# Nanobody mutations at the interface with a DUF1292 protein

Target, a DUF1292 domain-containing protein from Bacillota: MKEDYGNDFVTIIDDEGNEFELELLDTIDYNGESYAAFLPTDMDEDDPDYGLILLNIVTDENGDELYESIDDDEKLEQVHQMFLTIFEAEADDEE

Starting nanobody (VHH): EVQLVESGGGVVQPGGSLRLSCVASRIRISRLLMAWYRQTPGNQRDWLATIRPSGTTKYADSVKGRFTVSRDNAKNTVYLQMNSLRPEDTALYYCRDLTFNYWGQGTLVTVSS

Predicted starting complex, target first:
């Protein structure tokens, strides 16, 4: 189920302890796995690495959601295309 | 085939105003990080302004207070309101989707007496 877009911000802490504030755009479920799409809030717009950040959503033993990297490049590309397709389908509904 | 098409460019006197439009097709701008850039010949594209899905805006120091980015989600359009224009604002202006990295073709703004 889609969330309210552009209103949710999440802080992610990487393995080195760096904090990143990200704007949540959407989540999807696919083949029993869950993914989230984010935009960075603090990255320089001229940065060539600026773009969509895709993470797995996993649930820990306490029921809390965690975000994990997608380590497989082929999977990462698949997830990227799934979000693009979903956003394109929304535009088609407007017509 | 996501497309971004800029319009509203033209020739204007110093101190004048223009409003640029960027119409998106095949994707909703309400979901996207949208930005405006400009380019003069022989130079890299310079970032000017950003509007996030949340509606939050950010501006380069060179245009802060003179330029305003906004959007109309119903028309799937992002705007750049440019006031107090100067000859150094003469450039080709681009909109860009930073989420999926799409660019428009640009619209020319000329500020001259």
């Amino acid at each position: 189920m889609k969330e309210d877009y552009g209103n949710d911000f999440v802080t992610i802490i990487d393995d080195e302890g760096n904090e990143f504030e990200l704007e949540l755009l959407d989540t999807i479920d696919y083949n029993g796995e869950s993914y989230a799409a984010f935009l960075p809030t603090d990255m320089d717009e001229d940065d060539p690495d600026y773009g969509l950040i895709l993470l797995n959503i996993v649930t820990d033993e306490n029921g809390d959601e965690l975000y994990e990297s997608i380590d497989d490049d082929e999977k990462l590309e698949q997830v990227h295309q799934m979000f693009l397709t979903i956003f394109e389908a929304e535009a088609d509904d407007e017509e | 085939e996501v497309q971004l098409v800029e319009s509203g460019g033209g020739v204007v006197q110093p101190g004048g105003s223009l409003r640029l439009s960027c119409v998106a097709s095949r994707i909703r701008i309400s979901r996207l990080l949208m930005a405006w850039y400009r380019q003069t010949p022989g130079n890299q594209r310079d970032w000017l302004a950003t509007i996030r899905p949340s509606g939050t805006t950010k501006y380069a120091d060179s245009v802060k207070g003179r330029f305003t980015v906004s959007r109309d989600n119903a028309k799937n359009t992002v705007y750049l309101q440019m006031n107090s224009l100067r000859p150094e604002d003469t450039a080709l202006y681009y909109c860009r989707d930073l989420t999926f990295n799409y660019w428009g073709q640009g619209t020319l703004v000329t500020v001259s007496s």

The target site combines a hydrophobic patch (L25, L39, L52, F83, L84, F87) with acidic residues (E23, D26, E45, E90, E94). All structures and binding outcomes here come from computation, and none from measurement. Numbering is sequential along each chain. Mutations are in the nanobody, and each variant is built on and compared with the reference, the best design so far.

## CDR2, CDR3 and the hydrophobic patch

T50V/T99R replaces threonines that graze target E45 and rest on target L39, respectively. Its predicted effect on binding is unfavorable. No reliable pose emerges; arginine's charge may sit poorly among the target's leucines.

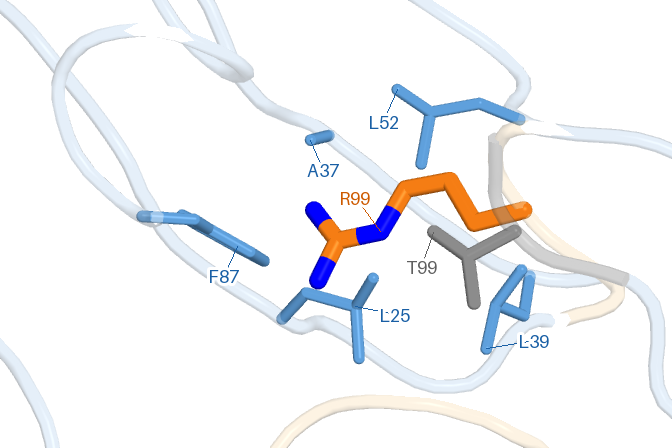
T99R overlaid on the reference pose near target L25, L39 and L52, with the old side chain gray, the new orange and target residues blue. The close-ups each come from a single predicted structure, whose polar contacts are dashed; the discussion ignores those that don't recur across predictions.

P53Y/T99I/F100Y alters P53, lying against target E23, L25 and L39; T99, against L39; and F100, against L52, H80, F83, L84 and F87. The reference is the better predicted binder. The variant's placement is uncertain, and either tyrosine might crowd the interface.

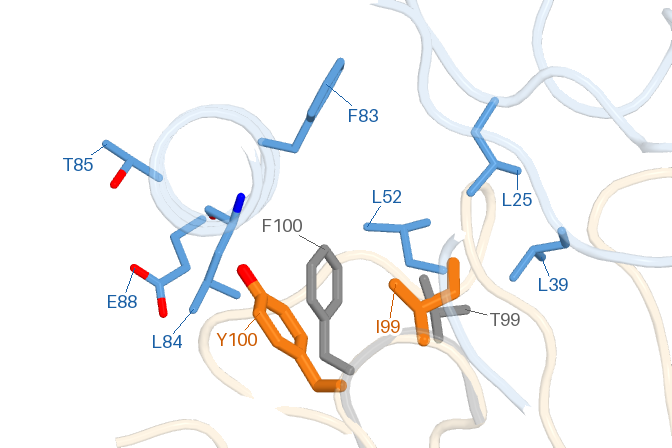
F100Y/T99I overlaid on the reference pose near target L39, L52 and F83.

R52H/P53I/S54D changes the same proline and its neighbors. R52 reaches target E23 (a salt bridge), T41 and the P40 backbone; S54 touches G6 and hydrogen-bonds to E23 through its backbone. The modeled complex is stabilized, and this variant becomes the reference. H52 hydrogen-bonds to target E23, I53 meets Y5, and D54 brushes Y5 and N7. These contacts do not readily explain the gain.

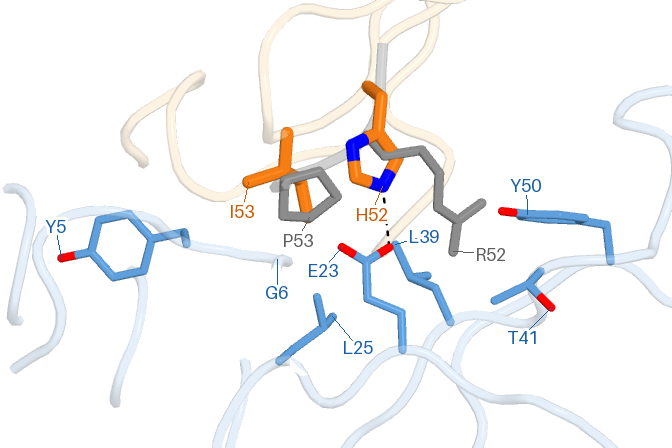
R52H/P53I near target Y5, E23 and L39.

T50E/F100I removes a hydrogen bond to target E45 and the ring set against target L52, F83, L84 and F87. The prediction is strongly unfavorable, with no dependable pose. Glutamate could repel target E45, and isoleucine may underfill the patch.

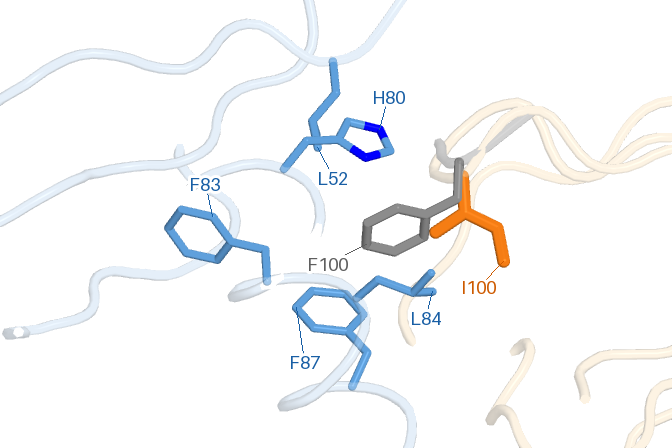
F100I overlaid on the reference pose near target L52, F83 and F87.

S30A/F100Y/Y102E changes that ring again, along with S30, which skims target Y5, and Y102, which covers target L84. The reference is predicted to bind far better. The pose is unresolved; a hydroxyl and a carboxylate may be costly on this nonpolar surface.

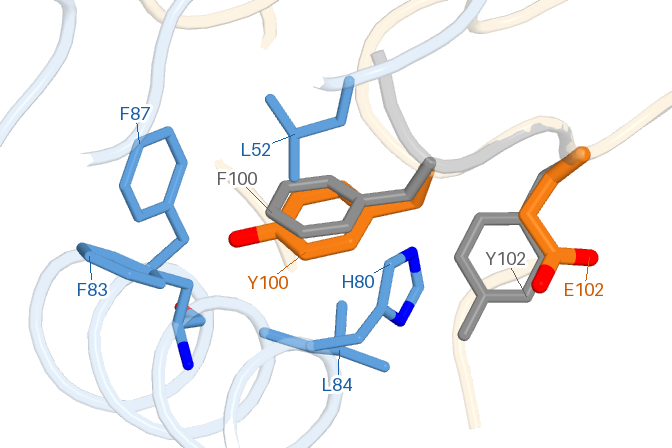
F100Y/Y102E overlaid on the reference pose near target F83, L84 and F87.

## The target helix and adjoining leucines

In R28K/L32V/D54S, the original arginine contacts target A91 and salt-bridges E94, while L32 grazes target F87 and D54 grazes Y5 and N7. The modeled complex is greatly destabilized. No pose is trustworthy, and the cause is unclear for such modest changes.

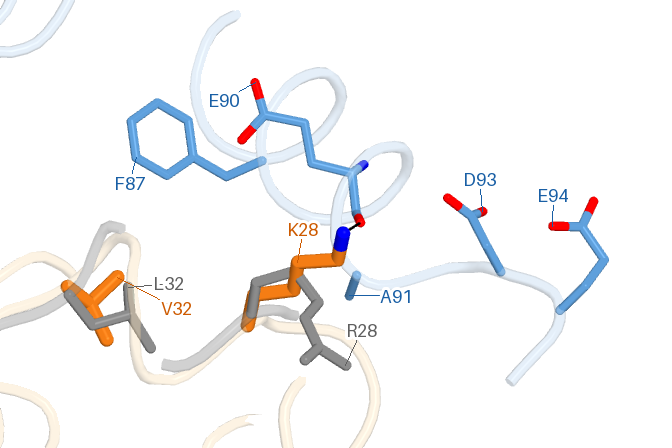
R28K/L32V near target F87, A91 and E94.

L33I/T99G/F100W affects L33, against target L39 and Y50; T99, loosely beside target L25, L39 and L52; and F100 in the patch. The predicted effect is very unfavorable, leaving the pose undefined. Glycine may loosen CDR3, and tryptophan may be too large.

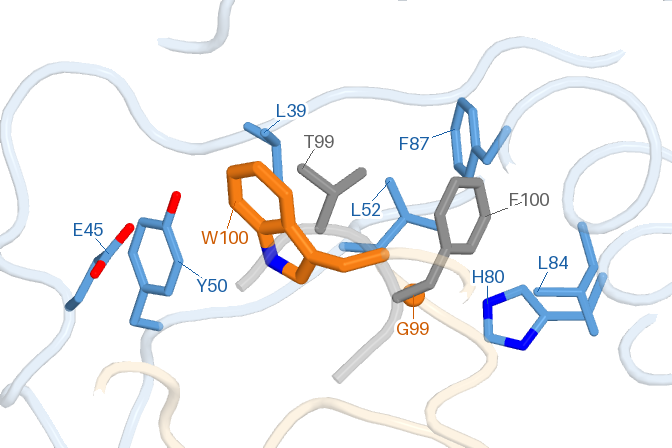
F100W/T99G near target L39, L52 and F87.

R28L/S30R replaces the arginine at target A91 and E94 and the serine near target Y5. The variant is the better predicted binder and becomes the reference. L28 lies along target E90, A91 and E94, while R30 meets Y5 and salt-bridges E90 and E94. Moving the charge plausibly serves both glutamates while leucine covers the helix, although neither mutation is tested alone.

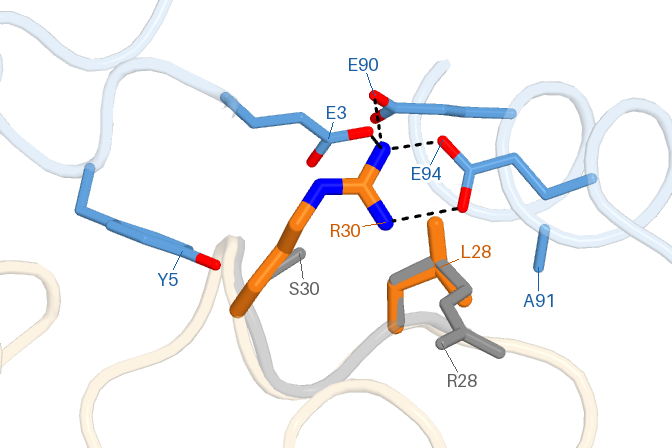
R28L/S30R near target Y5, E90, A91 and E94.

L33V/T99I/Y102F changes the residues at target L39 and Y50, near the target leucines, and on target L84, respectively. The modeled complex gains stability, and these mutations are carried forward. I99 nestles against target L25, L39 and L52, probably filling the patch better than threonine. F102 retains target L84, while V33 makes only glancing contacts. Binder R26, H52 and F100 gain target D92, E45 and H80, respectively; binder R30 loses target Y5, and Y37 and W47 lose E45.

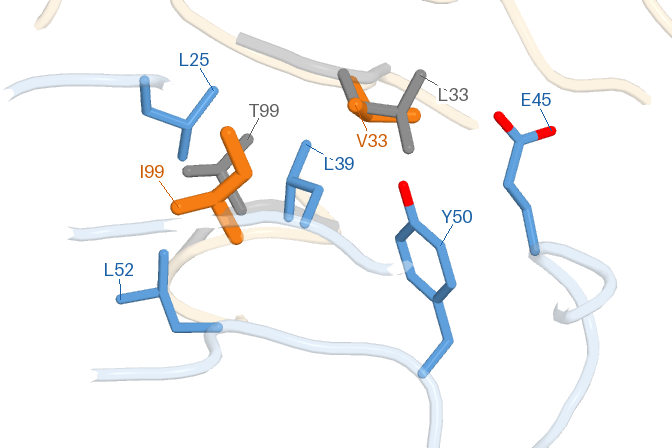
T99I/L33V near target L25, L39, Y50 and L52.

## CDR1 and the acidic rim

L28P/R31I/H52L alters L28 on the helix, H52, hydrogen-bonded to target E23 and E45, and R31. This arginine salt-bridges target D26 and E90, hydrogen-bonds to the L25 backbone and leans on F87. The prediction is highly unfavorable, without a credible pose. Aliphatic side chains cannot supply these polar bonds, a likely cause.

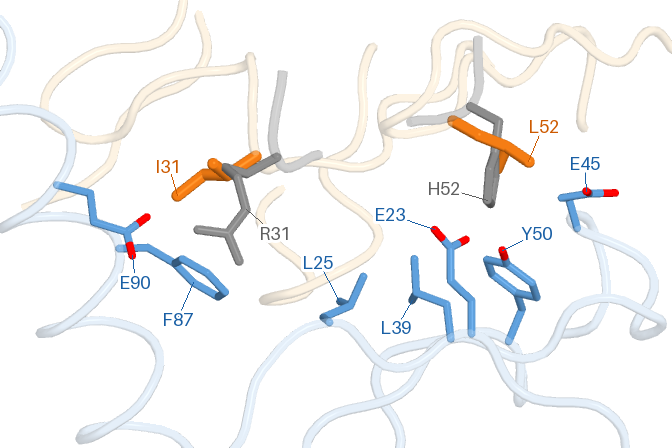
R31I/H52L near target E23, L25, E45 and E90.

R30N/R31L/I99L replaces the arginines serving target D26, E90 and E94, and the isoleucine among the target leucines. The reference is by far the better predicted binder. The variant has no settled pose, and lost charge complementarity may outweigh the change of isomer at 99.

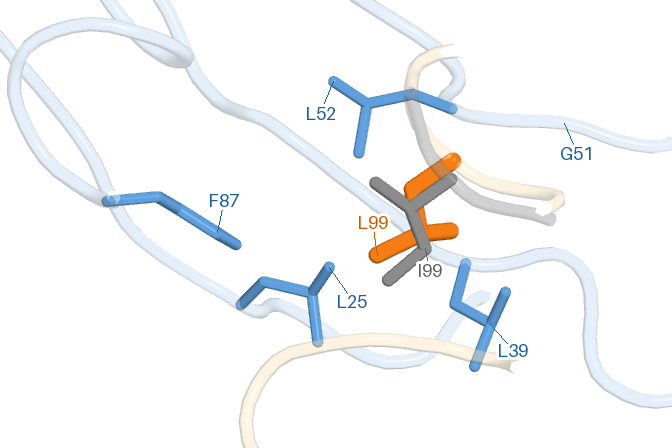
I99L near target L25, L39 and L52.

R30N/G55T changes the partner of target E90 and E94 and a glycine just reaching target D4. Modeling shows a much less stable complex. Neither new residue holds a persistent contact. Binder K58 gains target E45, but R26 loses target D92 and H52 loses its E45 bond. The missing arginine probably contributes, though threonine could also strain CDR2.

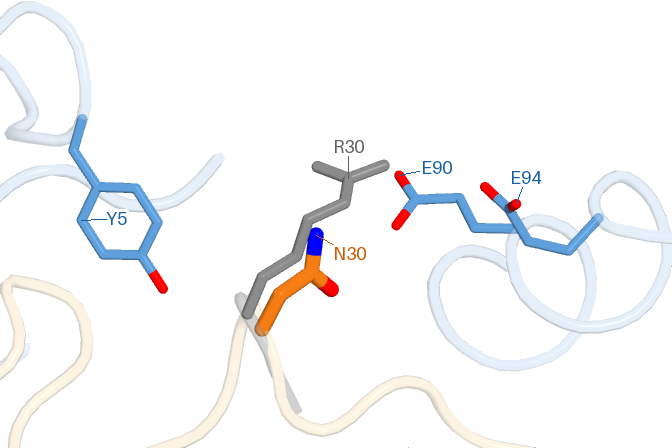
R30N near target Y5, E90 and E94.

L28I/L98F/F102E alters residues lying on the target's E90, A91 and E94, its E45 and Y50, and its L84, respectively. The predicted effect is sharply unfavorable, and the pose is uncertain. Added bulk at 98 or charge beside target L84 may be responsible.

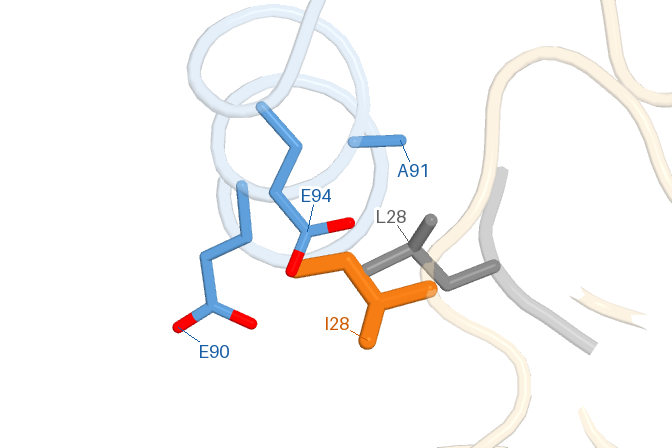
L28I near target E90, A91 and E94.

R31H/D54N changes the arginine spanning target D26 and E90 and an aspartate skimming target D4, Y5 and G6. The reference is expected to bind much better. H31 keeps target F87 and hydrogen-bonds to E90, but misses D26 and L25; N54 has no lasting contact. Binder R26 and R30 lose bridges to target D92 and E90. Histidine probably lacks the necessary reach and charge.

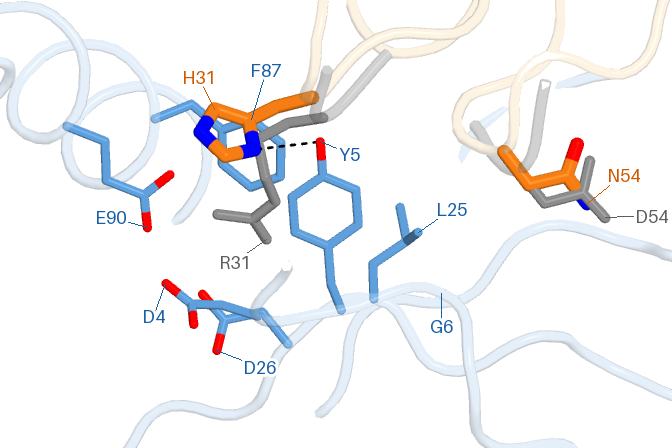
R31H/D54N near target Y5, D26, F87 and E90.

R31K/D54Y/L98V changes those two positions and the leucine against target E45 and Y50. The modeled complex is markedly destabilized. K31 keeps target F87 and E90 but not D26 or L25, Y54 hydrogen-bonds to target N7, and V98 retains only Y50. Binder R26 and R30 again lose bridges, although T50 and K58 gain bonds to target E45. Charge alone may not substitute for arginine's forked tip.

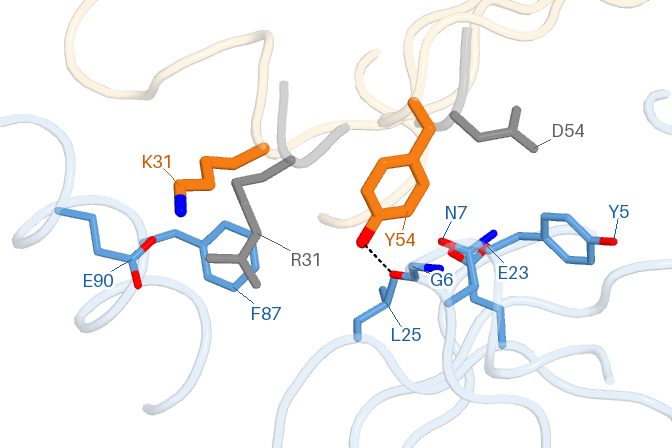
R31K/D54Y near target N7, L25, F87 and E90.

## Around target F87 and the helix end

L32D/I53F/F102E replaces side chains on target F87, loosely near target N7, E23, L25 and L39, and on target L84, respectively. The prediction is strongly unfavorable, with no reliable placement. Carboxylates likely suit neither these nonpolar contacts nor the acidic surroundings.

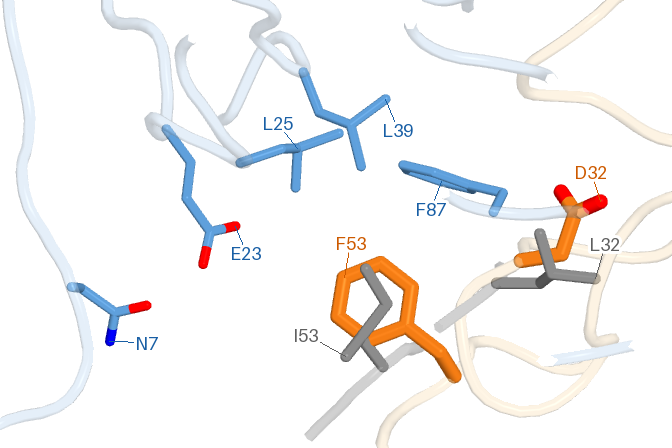
I53F/L32D near target E23, L25 and F87.

I27V/F100L shrinks two residues touching target F87, with F100 also meeting L52, H80, F83 and L84. The reference binds far better in the prediction. The variant's pose is unresolved, perhaps because smaller side chains leave gaps.

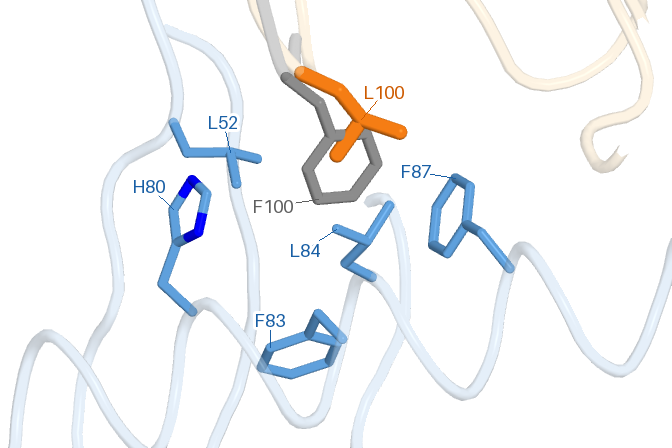
F100L overlaid on the reference pose near target L52, F83 and F87.

L28R/R30L/I53V alters L28 on the helix, R30 at target E90 and E94, and the loosely contacting I53. The modeled complex is heavily destabilized. R28 regains target A91 and E94, but L30 and V53 hold no steady contacts. Binder R26, H52 and F100 lose target D92, E45 and H80, while K58 gains E45. Arginine seems better placed at 30, though I53V confounds the comparison.

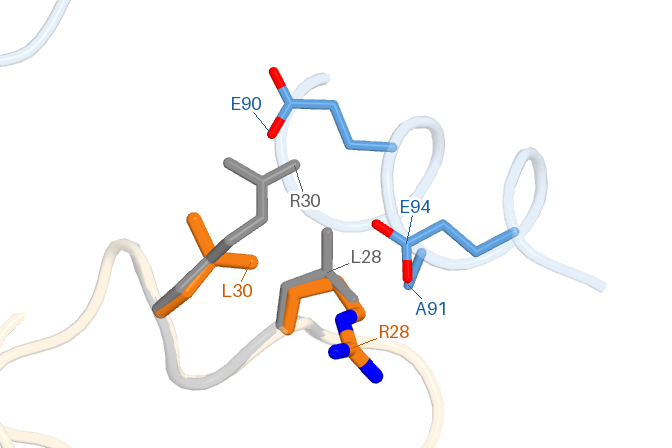
L28R/R30L near target E90, A91 and E94.

## What the target favors

The best design carries R28L/S30R/L33V/R52H/P53I/S54D/T99I/Y102F. It is predicted to bind far better than the start, and its interface is modeled with confidence.

Final sequence: EVQLVESGGGVVQPGGSLRLSCVASRILIRRLVMAWYRQTPGNQRDWLATIHIDGTTKYADSVKGRFTVSRDNAKNTVYLQMNSLRPEDTALYYCRDLIFNFWGQGTLVTVSS

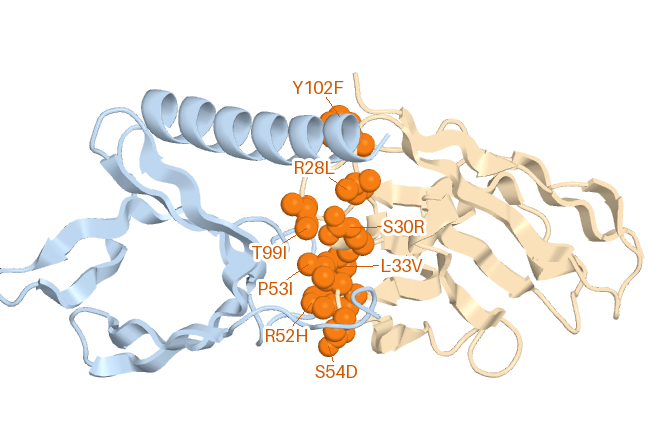
The final complex, with the target pale blue, the nanobody pale orange and side chains that differ from the start as orange spheres.

The predictions favor a hydrophobic CDR3 flanked by donors for the target's carboxylates. Binder I99 and F100 cover the patch from target L39 to F87, supported by I27, L32 and F102, while binder L98 meets target Y50. In CDR1, they favor leucine at 28 and arginines at 30 and 31, the arginines engaging target D26, E90 and E94. Binder H52 supplies hydrogen bonds to target E23 and E45.

The predictions argue against replacing F100, R30 or R31, or placing acids at binder positions 32, 50 or 102. Because every variant combines mutations, these single-position preferences remain inferences.